# Reading an Antibody Interface on a HicB-like Antitoxin

The target is a HicB-like antitoxin domain-containing protein from a toxin-antitoxin system; the stretch used here may be only one domain of it. The binder is an antibody Fv, whose heavy and light variable chains are called HC and LC. Residues are numbered sequentially along each chain shown. All structures and binding outcomes here are computed predictions; none has been measured.

Target sequence: MPHYLIEIFWSDEDDGYIATVPDLPGCSAWGKTQTEAAREIEPAMTAWIDACRKSGDPIPNPSTQARQAA

Starting design: VH: EVQLVESGGGLVQPGGSLRLSCAASGFNFRHYYMNWVRQAPGKGLEWVSYIDGSGSTIYYADSVKGRFTISRDNAKNSLYLQMNSLRAEDTAVYYCARERFGVGKAAVGHRFHYWGQGTLVTVSS VL: DIVMTQSPLSLPVTPGEPASISCRSSQSLVEIFGFWYVDWYLQKPGQSPQLLIYLASNRASGVPDRFSGSGSGTDFTLKISRVEAEDVGVYYCMQGSRKSTFGQGTRLEIK

Modelled complex:
């Protein structure tokens, strides 16, 4: 399992915390608390990577870093 | 609530360039992944490009790769599409679309949950 | 790239009657978390597209329950149990992988 950046933020729209993995498009998780969102993103990353293996698609390398100040 | 407004469309000659903008409001833009989708007059939908929240992950349809550049300015809540080397087949209404992240235990989101009204690009001599 | 092929391309329907639209992918789509990443969109005349069904079978918020989706693998179906006048427009299926692809569209019309 590569070491991906995980972001967690509050969503008013979804009334909870969203965890996202920028290097894995479409990989996200939701939780009532930050801790729940962080817990749920781990199996989401596993499922996302497993889908790549089953389809033969390349698994992305971690490339997302903190942005330079704009 | 969530609003997306495209602008910058117009008439341009083949080989020319045009820059489209999409102004976003009603949500924290920097967290959300964005797409461009186009529709030629009387034809179906064609996905054009994708950009993640930071701008680090980008995908293009093969038909535009090397000619179009997607970008975003999170400080200005704006998405852009720079279109170079335009061809007649690029004539279309261009929509920006925002993804919605999934909720629940098996969270897989929706690619095109919110759409703008579109902006027309006409490539004609 | 994955090609999504819709059938029929034109669908005249009498109001109150059911309608069914088929979408077939050129290769087996990958199941994620037990879901197929296939969406259905409706574009009403003069409007932007709107999401109807996501993950093959889930209705988006505000979509009437007369719309339903089903399918697996390569074959996906959108059904409307009783067509109403407001359902007129073009329906698109879409696979939602990294490079999304749309079907060519099905024009639903009232006869």
């Amino acid at each position: 399992m590569p070491h991906y950046l995980i972001e967690i933020f509050w969503s008013d729209e979804d009334d909870g915390y969203i965890a996202t993995v920028p290097d894995l498009p479409g990989c996200s998780a939701w939780g009532k608390t930050q801790t729940e969102a962080a817990r749920e993103i781990e199996p989401a990353m596993t499922a996302w990577i497993d889908a790549c293996r089953k389809s033969g698609d390349p698994i992305p390398n971690p490339s997302t870093q903190a942005r330079q100040a704009a | 609530e969530v609003q997306l407004v495209e602008s910058g469309g117009g008439l341009v000659q083949p080989g020319g360039s045009l820059r489209l903008s999409c102004a976003a409001s009603g949500f924290n833009f920097r967290h959300y992944y964005m797409n461009w989708v186009r529709q030629a007059p009387g034809k179906g939908l064609e996905w054009v490009s994708y950009i993640d929240g930071s701008g680090s992950t980008i995908y293009y349809a093969d038909s535009v790769k090397g000619r179009f550049t997607i970008s975003r300015d999170n400080a200005k809540n704006s998405l852009y599409l720079q279109m170079n080397s335009l061809r007649a087949e690029d004539t279309a209404v261009y929509y920006c679309a925002r993804e919605r992240f999934g909720v629940g235990k098996a969270a897989v989101g929706h690619r095109f949950h919110y759409w703008g009204q579109g902006t027309l690009v006409t490539v004609s001599s | 790239d994955i090609v999504m092929t819709q059938s029929p391309l034109s669908l005249p329907v009498t109001p109150g009657e059911p309608a069914s639209i088929s979408c077939r992918s050129s290769q087996s789509l990958v199941e994620i978390f037990g879901f197929w990443y296939v969406d259905w969109y409706l574009q009403k005349p003069g409007q932007s597209p709107q999401l109807l069904i996501y993950l093959a079978s889930n209705r988006a918020s505000g979509v009437p329950d007369r719309f339903s989706g089903s399918g697996s693998g390569t074959d996906f179906t959108l059904k409307i149990s009783r067509v109403e006048a407001e359902d007129v427009g073009v329906y698109y299926c879409m696979q939602g992988s990294r490079k999304s692809t749309f079907g060519q569209g099905t024009r639903l019309e009232i006869k």

In the starting model, HC does most of the work. HC Phe101 sits among target Phe9, Ile18, Thr20 and Ser28, while HC His31 and Tyr32 also lie against Phe9. HC Tyr50 and Tyr59 cover target Pro25, and HC Thr57 hydrogen-bonds to the backbone of Pro22. HC Arg98 and Arg100 form salt bridges with the acidic pair Glu13 and Asp14. LC Val30, Ile32 and Phe33 rest on a helix around Ala44, Ala47 and Ala51, with LC Arg98 against Trp48. This design is the first incumbent, the one each mutant must beat.

## HC phenylalanine 101 to leucine

Would swapping the incumbent for the HC phenylalanine 101 to leucine variant improve the predicted hit against the target?

Result: Yes, a predicted improvement, and this mutant becomes the incumbent. Phe101 touches target Phe9, Ile18, Thr20 and Ser28; Leu101 keeps only Ile18 and Ser28. Nearby, HC Lys105 gains a backbone hydrogen bond with Trp30 and contact with Glu40. Perhaps the smaller side chain lets the loop settle better, though fewer direct contacts alone would not suggest a gain.

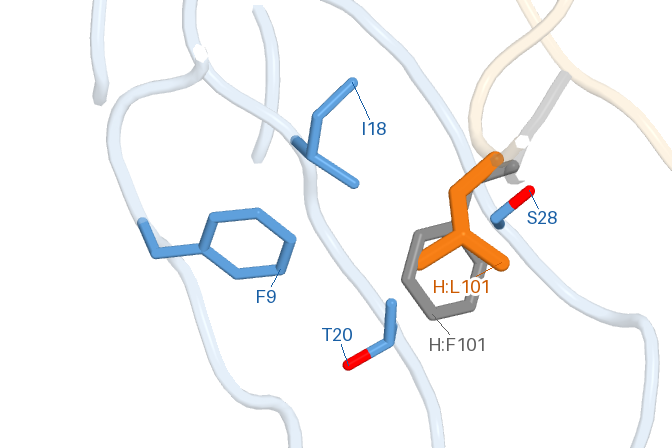
HC phenylalanine 101 to leucine, with the old side chain gray, the new one orange, and target Phe9, Ile18, Thr20 and Ser28 blue. Dashes in these pictures mark polar contacts in a single prediction; the discussion ignores those that don't recur across predictions.

## HC serine 54 to aspartate, HC alanine 107 to serine

How does pairing HC serine 54 to aspartate with HC alanine 107 to serine alter the way the binder is predicted to recognise the target?

Result: Recognition worsens by a large margin in the prediction, so the incumbent stays. Ser54 only grazes target Arg67, whereas Asp54 lies close to target Glu7. Two negative charges repel, which may contribute to the loss. Residue 107 keeps its backbone hydrogen bond with target Ser28 after the edit, but the pair is tested together, so the blame is not settled.

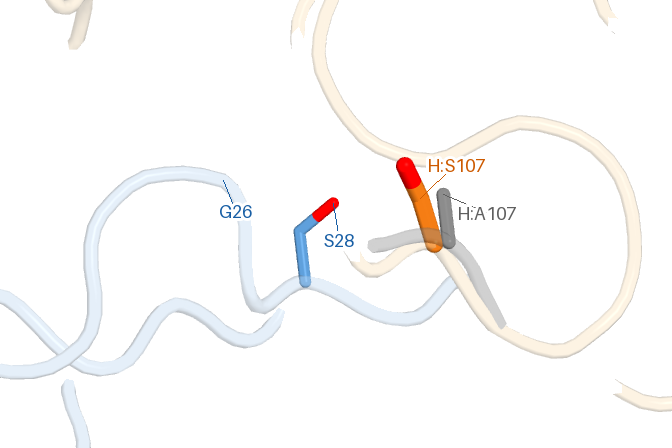
HC alanine 107 to serine, with target Gly26 and Ser28.

## HC tyrosine 33 to phenylalanine, HC threonine 57 to methionine, HC glycine 102 to leucine

How would predicted binding shift if the binder took on HC tyrosine 33 to phenylalanine, HC threonine 57 to methionine and HC glycine 102 to leucine?

Result: It would likely weaken, and by a lot; the incumbent holds. Tyr33 gives up its contact with target Thr20. Thr57 hydrogen-bonds to the backbone of Pro22 and touches Pro25; Met57 has only faint contact with Pro22 and Asp23. Gly102's backbone hydrogen bond to Ser28 also disappears. Losing polar links probably hurts, but the three edits cannot be separated.

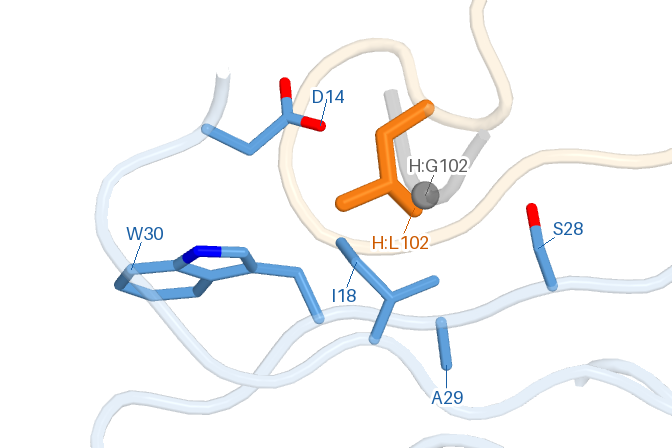
HC glycine 102 to leucine, with target Asp14, Ile18, Ser28, Ala29 and Trp30.

## HC tyrosine 33 to glutamate, HC alanine 107 to serine, LC phenylalanine 35 to asparagine

Suppose someone swapped in HC tyrosine 33 to glutamate, HC alanine 107 to serine and LC phenylalanine 35 to asparagine. Would that be a predicted upgrade for binding?

Result: Yes, a predicted upgrade, and all three edits are carried forward in the new incumbent. Tyr33 touches target Thr20; Glu33 instead hydrogen-bonds to the backbone of Gly26. Residue 107 keeps its backbone bond with Ser28, and LC residue 35 has no lasting target contact before or after. The contacts do not show which edit helps.

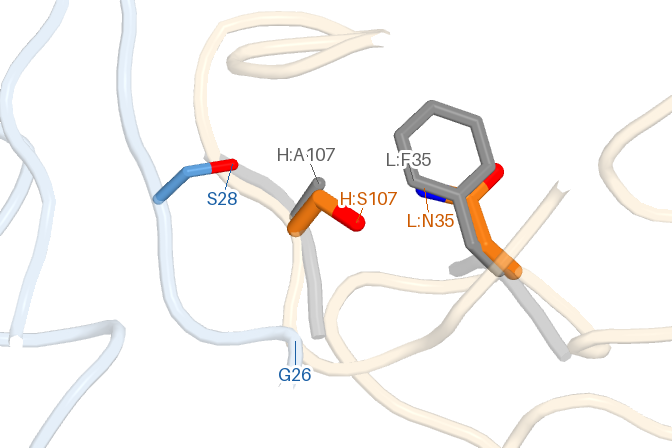
HC alanine 107 to serine and LC phenylalanine 35 to asparagine, with target Gly26 and Ser28.

## HC aspartate 52 to serine, HC valine 108 to isoleucine

Would swapping the incumbent for the mutant with HC aspartate 52 to serine and HC valine 108 to isoleucine improve the predicted hit?

Result: No, it's a lateral change by prediction, and the incumbent remains. Asp52 rests against target Pro22, while Ser52 meets it only lightly. Val108 touches Ala44 and Trp48; the larger Ile108 adds Ala47. However, HC Gly109 loses its backbone hydrogen bond with Gly26. These gains and losses may offset each other.

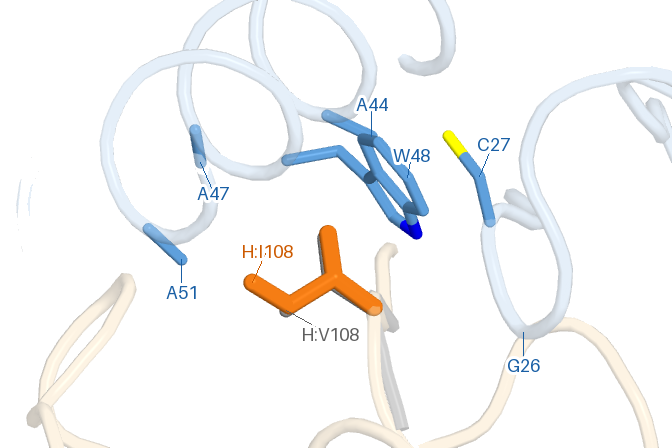
HC valine 108 to isoleucine, with target Gly26, Cys27, Ala44, Ala47, Trp48 and Ala51.

## LC arginine 98 to methionine

How does LC arginine 98 to methionine alter the way the binder is predicted to recognise the target?

Result: Recognition is about unchanged in the prediction, so the incumbent stays. Arg98 forms a salt bridge with target Asp57, hydrogen-bonds to the backbone of Trp48 and touches Trp48 and Ala51. Met98 keeps only the Trp48 contact. A nonpolar side chain suits that aromatic surface, which may compensate for the lost charge pairing.

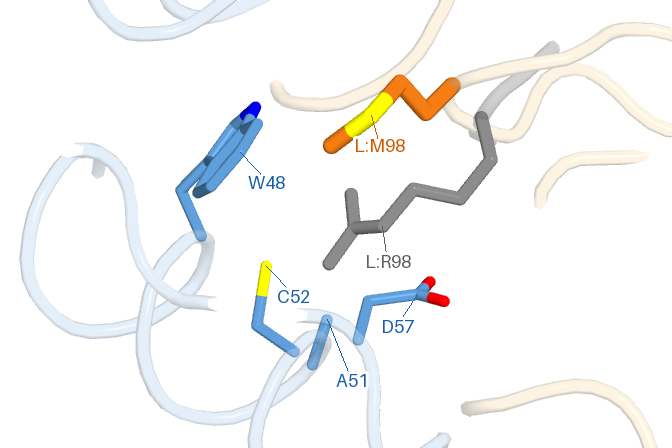
LC arginine 98 to methionine, with target Trp48, Ala51, Cys52 and Asp57.

## HC threonine 57 to isoleucine, HC glycine 104 to alanine, HC valine 108 to isoleucine

How would predicted binding shift if the binder took on HC threonine 57 to isoleucine, HC glycine 104 to alanine and HC valine 108 to isoleucine?

Result: It would likely weaken, leaving the incumbent in place. Thr57 loses its hydrogen bond to the Pro22 backbone and its Pro25 contact; Ile57 merely brushes Pro22. Ala104 adds slight contact with Ala29 and Trp30, and Ile108 trades Ala44 for Gly26 while keeping Trp48. Isoleucine cannot replace threonine's side-chain hydrogen bond, a plausible but unisolated cause.

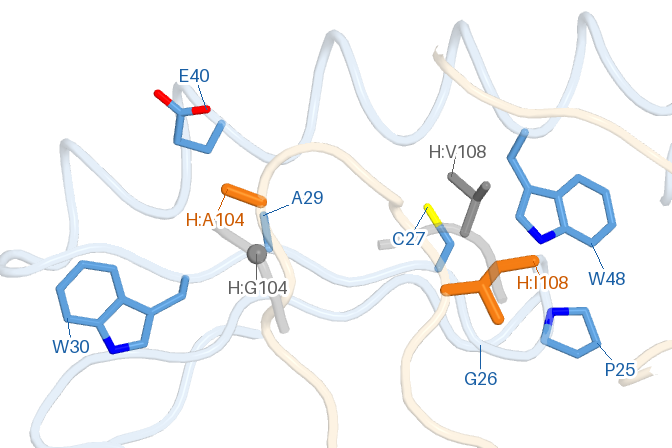
HC valine 108 to isoleucine and HC glycine 104 to alanine, with target Pro25, Gly26, Cys27, Ala29, Trp30, Glu40 and Trp48.

## HC tyrosine 50 to aspartate, HC tyrosine 114 to phenylalanine

Suppose someone swapped in HC tyrosine 50 to aspartate and HC tyrosine 114 to phenylalanine. Would that be a predicted upgrade for binding?

Result: No, a large predicted downgrade; the incumbent stands. Tyr50 covers target Pro25, and Asp50 has no lasting contact at all. Tyr114 both touches and hydrogen-bonds to Glu13; Phe114 keeps the touch but lacks the hydroxyl needed for the bond. Either loss could matter, and the pair does not tell them apart.

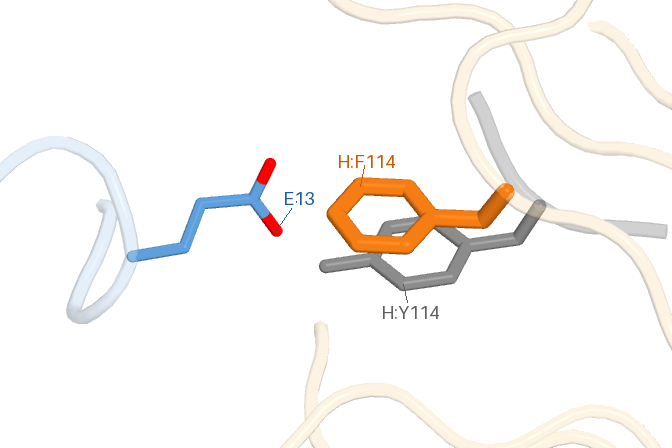
HC tyrosine 114 to phenylalanine, with target Glu13.

## HC aspartate 52 to methionine, HC serine 107 to histidine, HC valine 108 to leucine

Would swapping the incumbent for the mutant with HC aspartate 52 to methionine, HC serine 107 to histidine and HC valine 108 to leucine improve the predicted hit?

Result: No, a large setback in the prediction, and the incumbent is kept. Met52 extends Asp52's contact with target Pro22 to Asp23 and Pro25. Yet His107 loses the backbone bond with Ser28, Leu108 loses Ala44 and Trp48, and HC Thr57 loses its bond to Pro22. The added contact at 52 apparently does not make up for these losses.

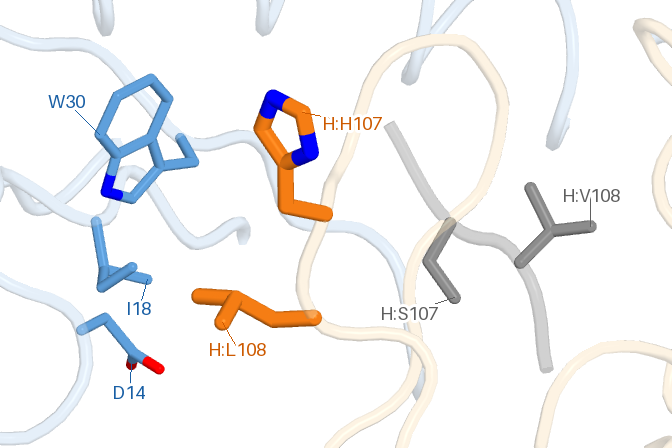
HC valine 108 to leucine and HC serine 107 to histidine, with the old binder laid onto the new pose and target Asp14, Ile18 and Trp30 drawn.

## LC valine 30 to proline, LC phenylalanine 33 to leucine

How does combining LC valine 30 to proline with LC phenylalanine 33 to leucine alter the way the binder is predicted to recognise the target?

Result: Recognition improves in the prediction, and this mutant becomes the incumbent. Val30 touches target Ala51; Pro30 does not, but LC Ile32 picks that contact up. Phe33 reaches Pro43, Ala44 and Ala47, while Leu33 keeps the two alanines. HC Leu101 also gains Thr20. A smaller nonpolar side chain may suit this alanine-rich surface, though the two edits arrive together.

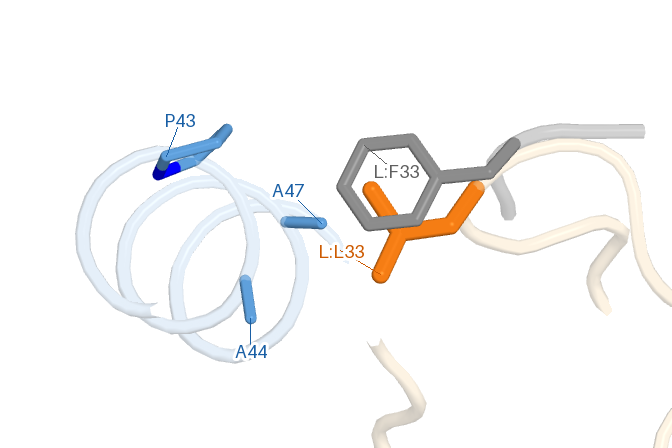
LC phenylalanine 33 to leucine, with target Pro43, Ala44 and Ala47.

## LC isoleucine 32 to phenylalanine

How would predicted binding shift if the binder took on LC isoleucine 32 to phenylalanine?

Result: It would probably not shift, so the incumbent stays. Ile32 touches target Ala47 and Ala51; Phe32 keeps both and adds Pro43 and Ala44. Meanwhile, neighbouring LC Leu33 loses Ala44 and Ala47. The bulkier ring seems to take over its neighbour's contacts rather than add to them.

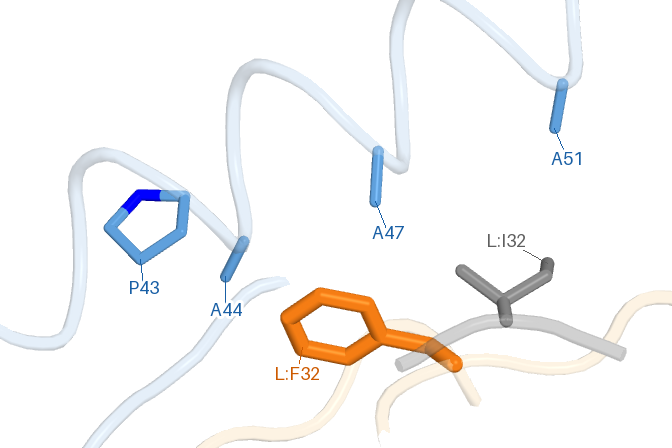
LC isoleucine 32 to phenylalanine, with target Pro43, Ala44, Ala47 and Ala51.

## HC serine 54 to asparagine, HC threonine 57 to isoleucine

Suppose someone swapped in HC serine 54 to asparagine and HC threonine 57 to isoleucine. Would that be a predicted upgrade for binding?

Result: No, a predicted downgrade, and the incumbent holds. Ser54 touches target Arg67 and hydrogen-bonds to it through its backbone; Asn54 has only weak contact with Pro22 and Thr64. Ile57 keeps Pro25 but loses the bond to the Pro22 backbone. Lost polar contacts may explain the result, with the share of each edit unknown.

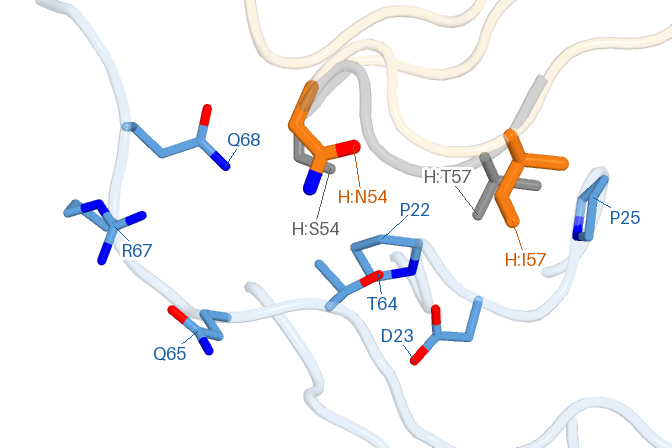
HC threonine 57 to isoleucine and HC serine 54 to asparagine, with target Pro22, Asp23, Pro25, Thr64, Gln65, Arg67 and Gln68.

## HC serine 56 to asparagine

Would swapping the incumbent for the HC serine 56 to asparagine variant improve the predicted hit?

Result: No, it's a lateral change by prediction, and the incumbent remains. Ser56 hydrogen-bonds to target Thr64, while Asn56 makes only light contact with it. Asparagine is also polar, but the bond is not kept. Its loss appears to cost little.

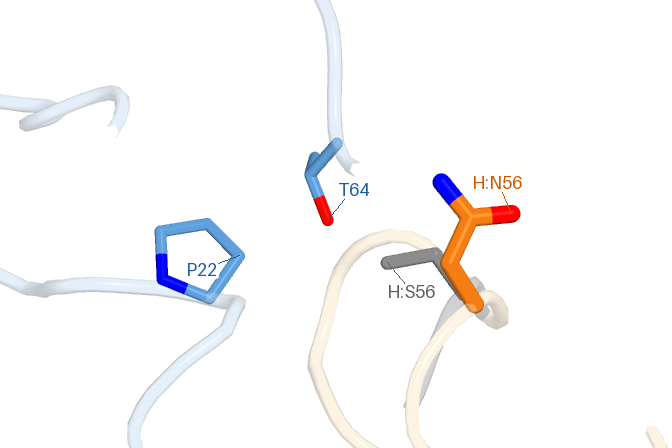
HC serine 56 to asparagine, with target Pro22 and Thr64.

## HC serine 54 to asparagine, HC threonine 57 to isoleucine, HC valine 108 to isoleucine

How does combining HC serine 54 to asparagine, HC threonine 57 to isoleucine and HC valine 108 to isoleucine alter the way the binder is predicted to recognise the target?

Result: Recognition worsens in the prediction; the incumbent is unchanged. As in the mutant with only the first two edits, the Ser54 backbone bond to target Arg67 and the Thr57 bond to the Pro22 backbone are lost. Ile108 keeps Trp48 but drops Ala44, and HC Leu101 loses Phe9 and Thr20. Extra bulk at 108 does not appear to rescue the other two edits.

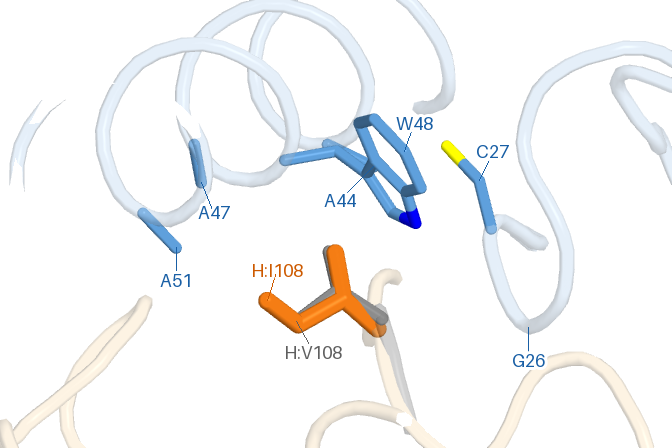
HC valine 108 to isoleucine, with target Gly26, Cys27, Ala44, Ala47, Trp48 and Ala51.

## HC glutamate 33 to serine

How would predicted binding shift if the binder took on HC glutamate 33 to serine?

Result: It would probably not shift, so the incumbent stays. Glu33 hydrogen-bonds to the backbone of target Gly26; the shorter Ser33 makes no lasting contact, and HC Leu101 loses Thr20. The Glu33 bond therefore seems to add little by itself.

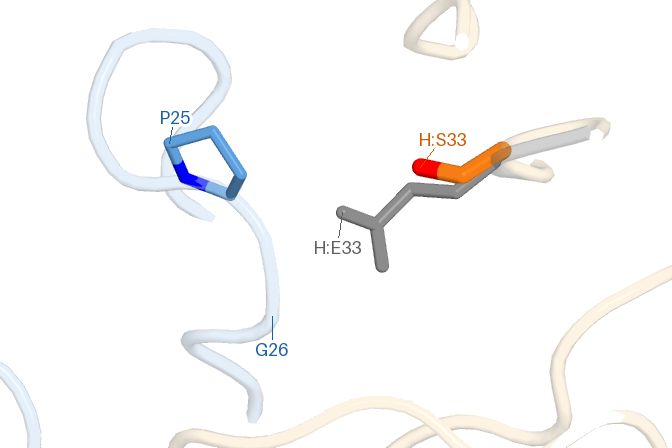
HC glutamate 33 to serine, with target Pro25 and Gly26.

## The final design

The overall best is the mutant that added LC Pro30 and Leu33 to HC Leu101, Glu33 and Ser107 and LC Asn35. It is predicted to be far better than the starting design.

Final design: VH: EVQLVESGGGLVQPGGSLRLSCAASGFNFRHYEMNWVRQAPGKGLEWVSYIDGSGSTIYYADSVKGRFTISRDNAKNSLYLQMNSLRAEDTAVYYCARERLGVGKASVGHRFHYWGQGTLVTVSS VL: DIVMTQSPLSLPVTPGEPASISCRSSQSLPEILGNWYVDWYLQKPGQSPQLLIYLASNRASGVPDRFSGSGSGTDFTLKISRVEAEDVGVYYCMQGSRKSTFGQGTRLEIK

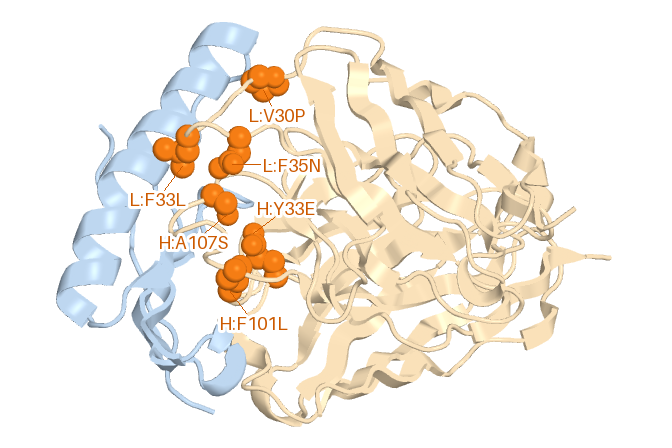
The whole final complex, with the target pale blue, the binder pale orange, and side chains that differ from the start shown as orange spheres.

## What this target wants from a binder

The predictions favor a compact nonpolar side chain at HC 101, facing target Phe9, Ile18, Thr20 and Ser28. Leucine beating phenylalanine there is the clearest lesson, because that edit is tested alone.

Around target Pro22 and Pro25, they favor keeping HC Tyr50 for contact and Thr57 for its side-chain hydrogen bond. Every mutant that changes Thr57 to a nonpolar residue fares worse, though always alongside other edits. HC Ser54 looks similar: asparagine and especially aspartate accompany losses, and a negative charge near target Glu7 is best avoided. HC Ser56 is more forgiving.

On the target helix, modest nonpolar side chains suit Ala44, Ala47, Trp48 and Ala51. HC Val108 serves well; isoleucine brings no gain in any combination, and leucine appears only in a poor one. LC Leu33 comes with an improvement shared with Pro30, while LC 32 accepts isoleucine or phenylalanine. LC 98 tolerates losing its charge.

Target Glu13, Asp14, Glu36 and Glu40 face HC Arg98, Arg100 and Lys105 in the final model. Positive charge makes sense there, but those positions are never varied. HC Tyr114 also bonds to Glu13, and its loss is tested only together with that of Tyr50.

Finally, the backbone bonds to target Ser28 from HC 102 and 107 look worth protecting. Both mutants that lose one fare much worse, although other edits are present each time.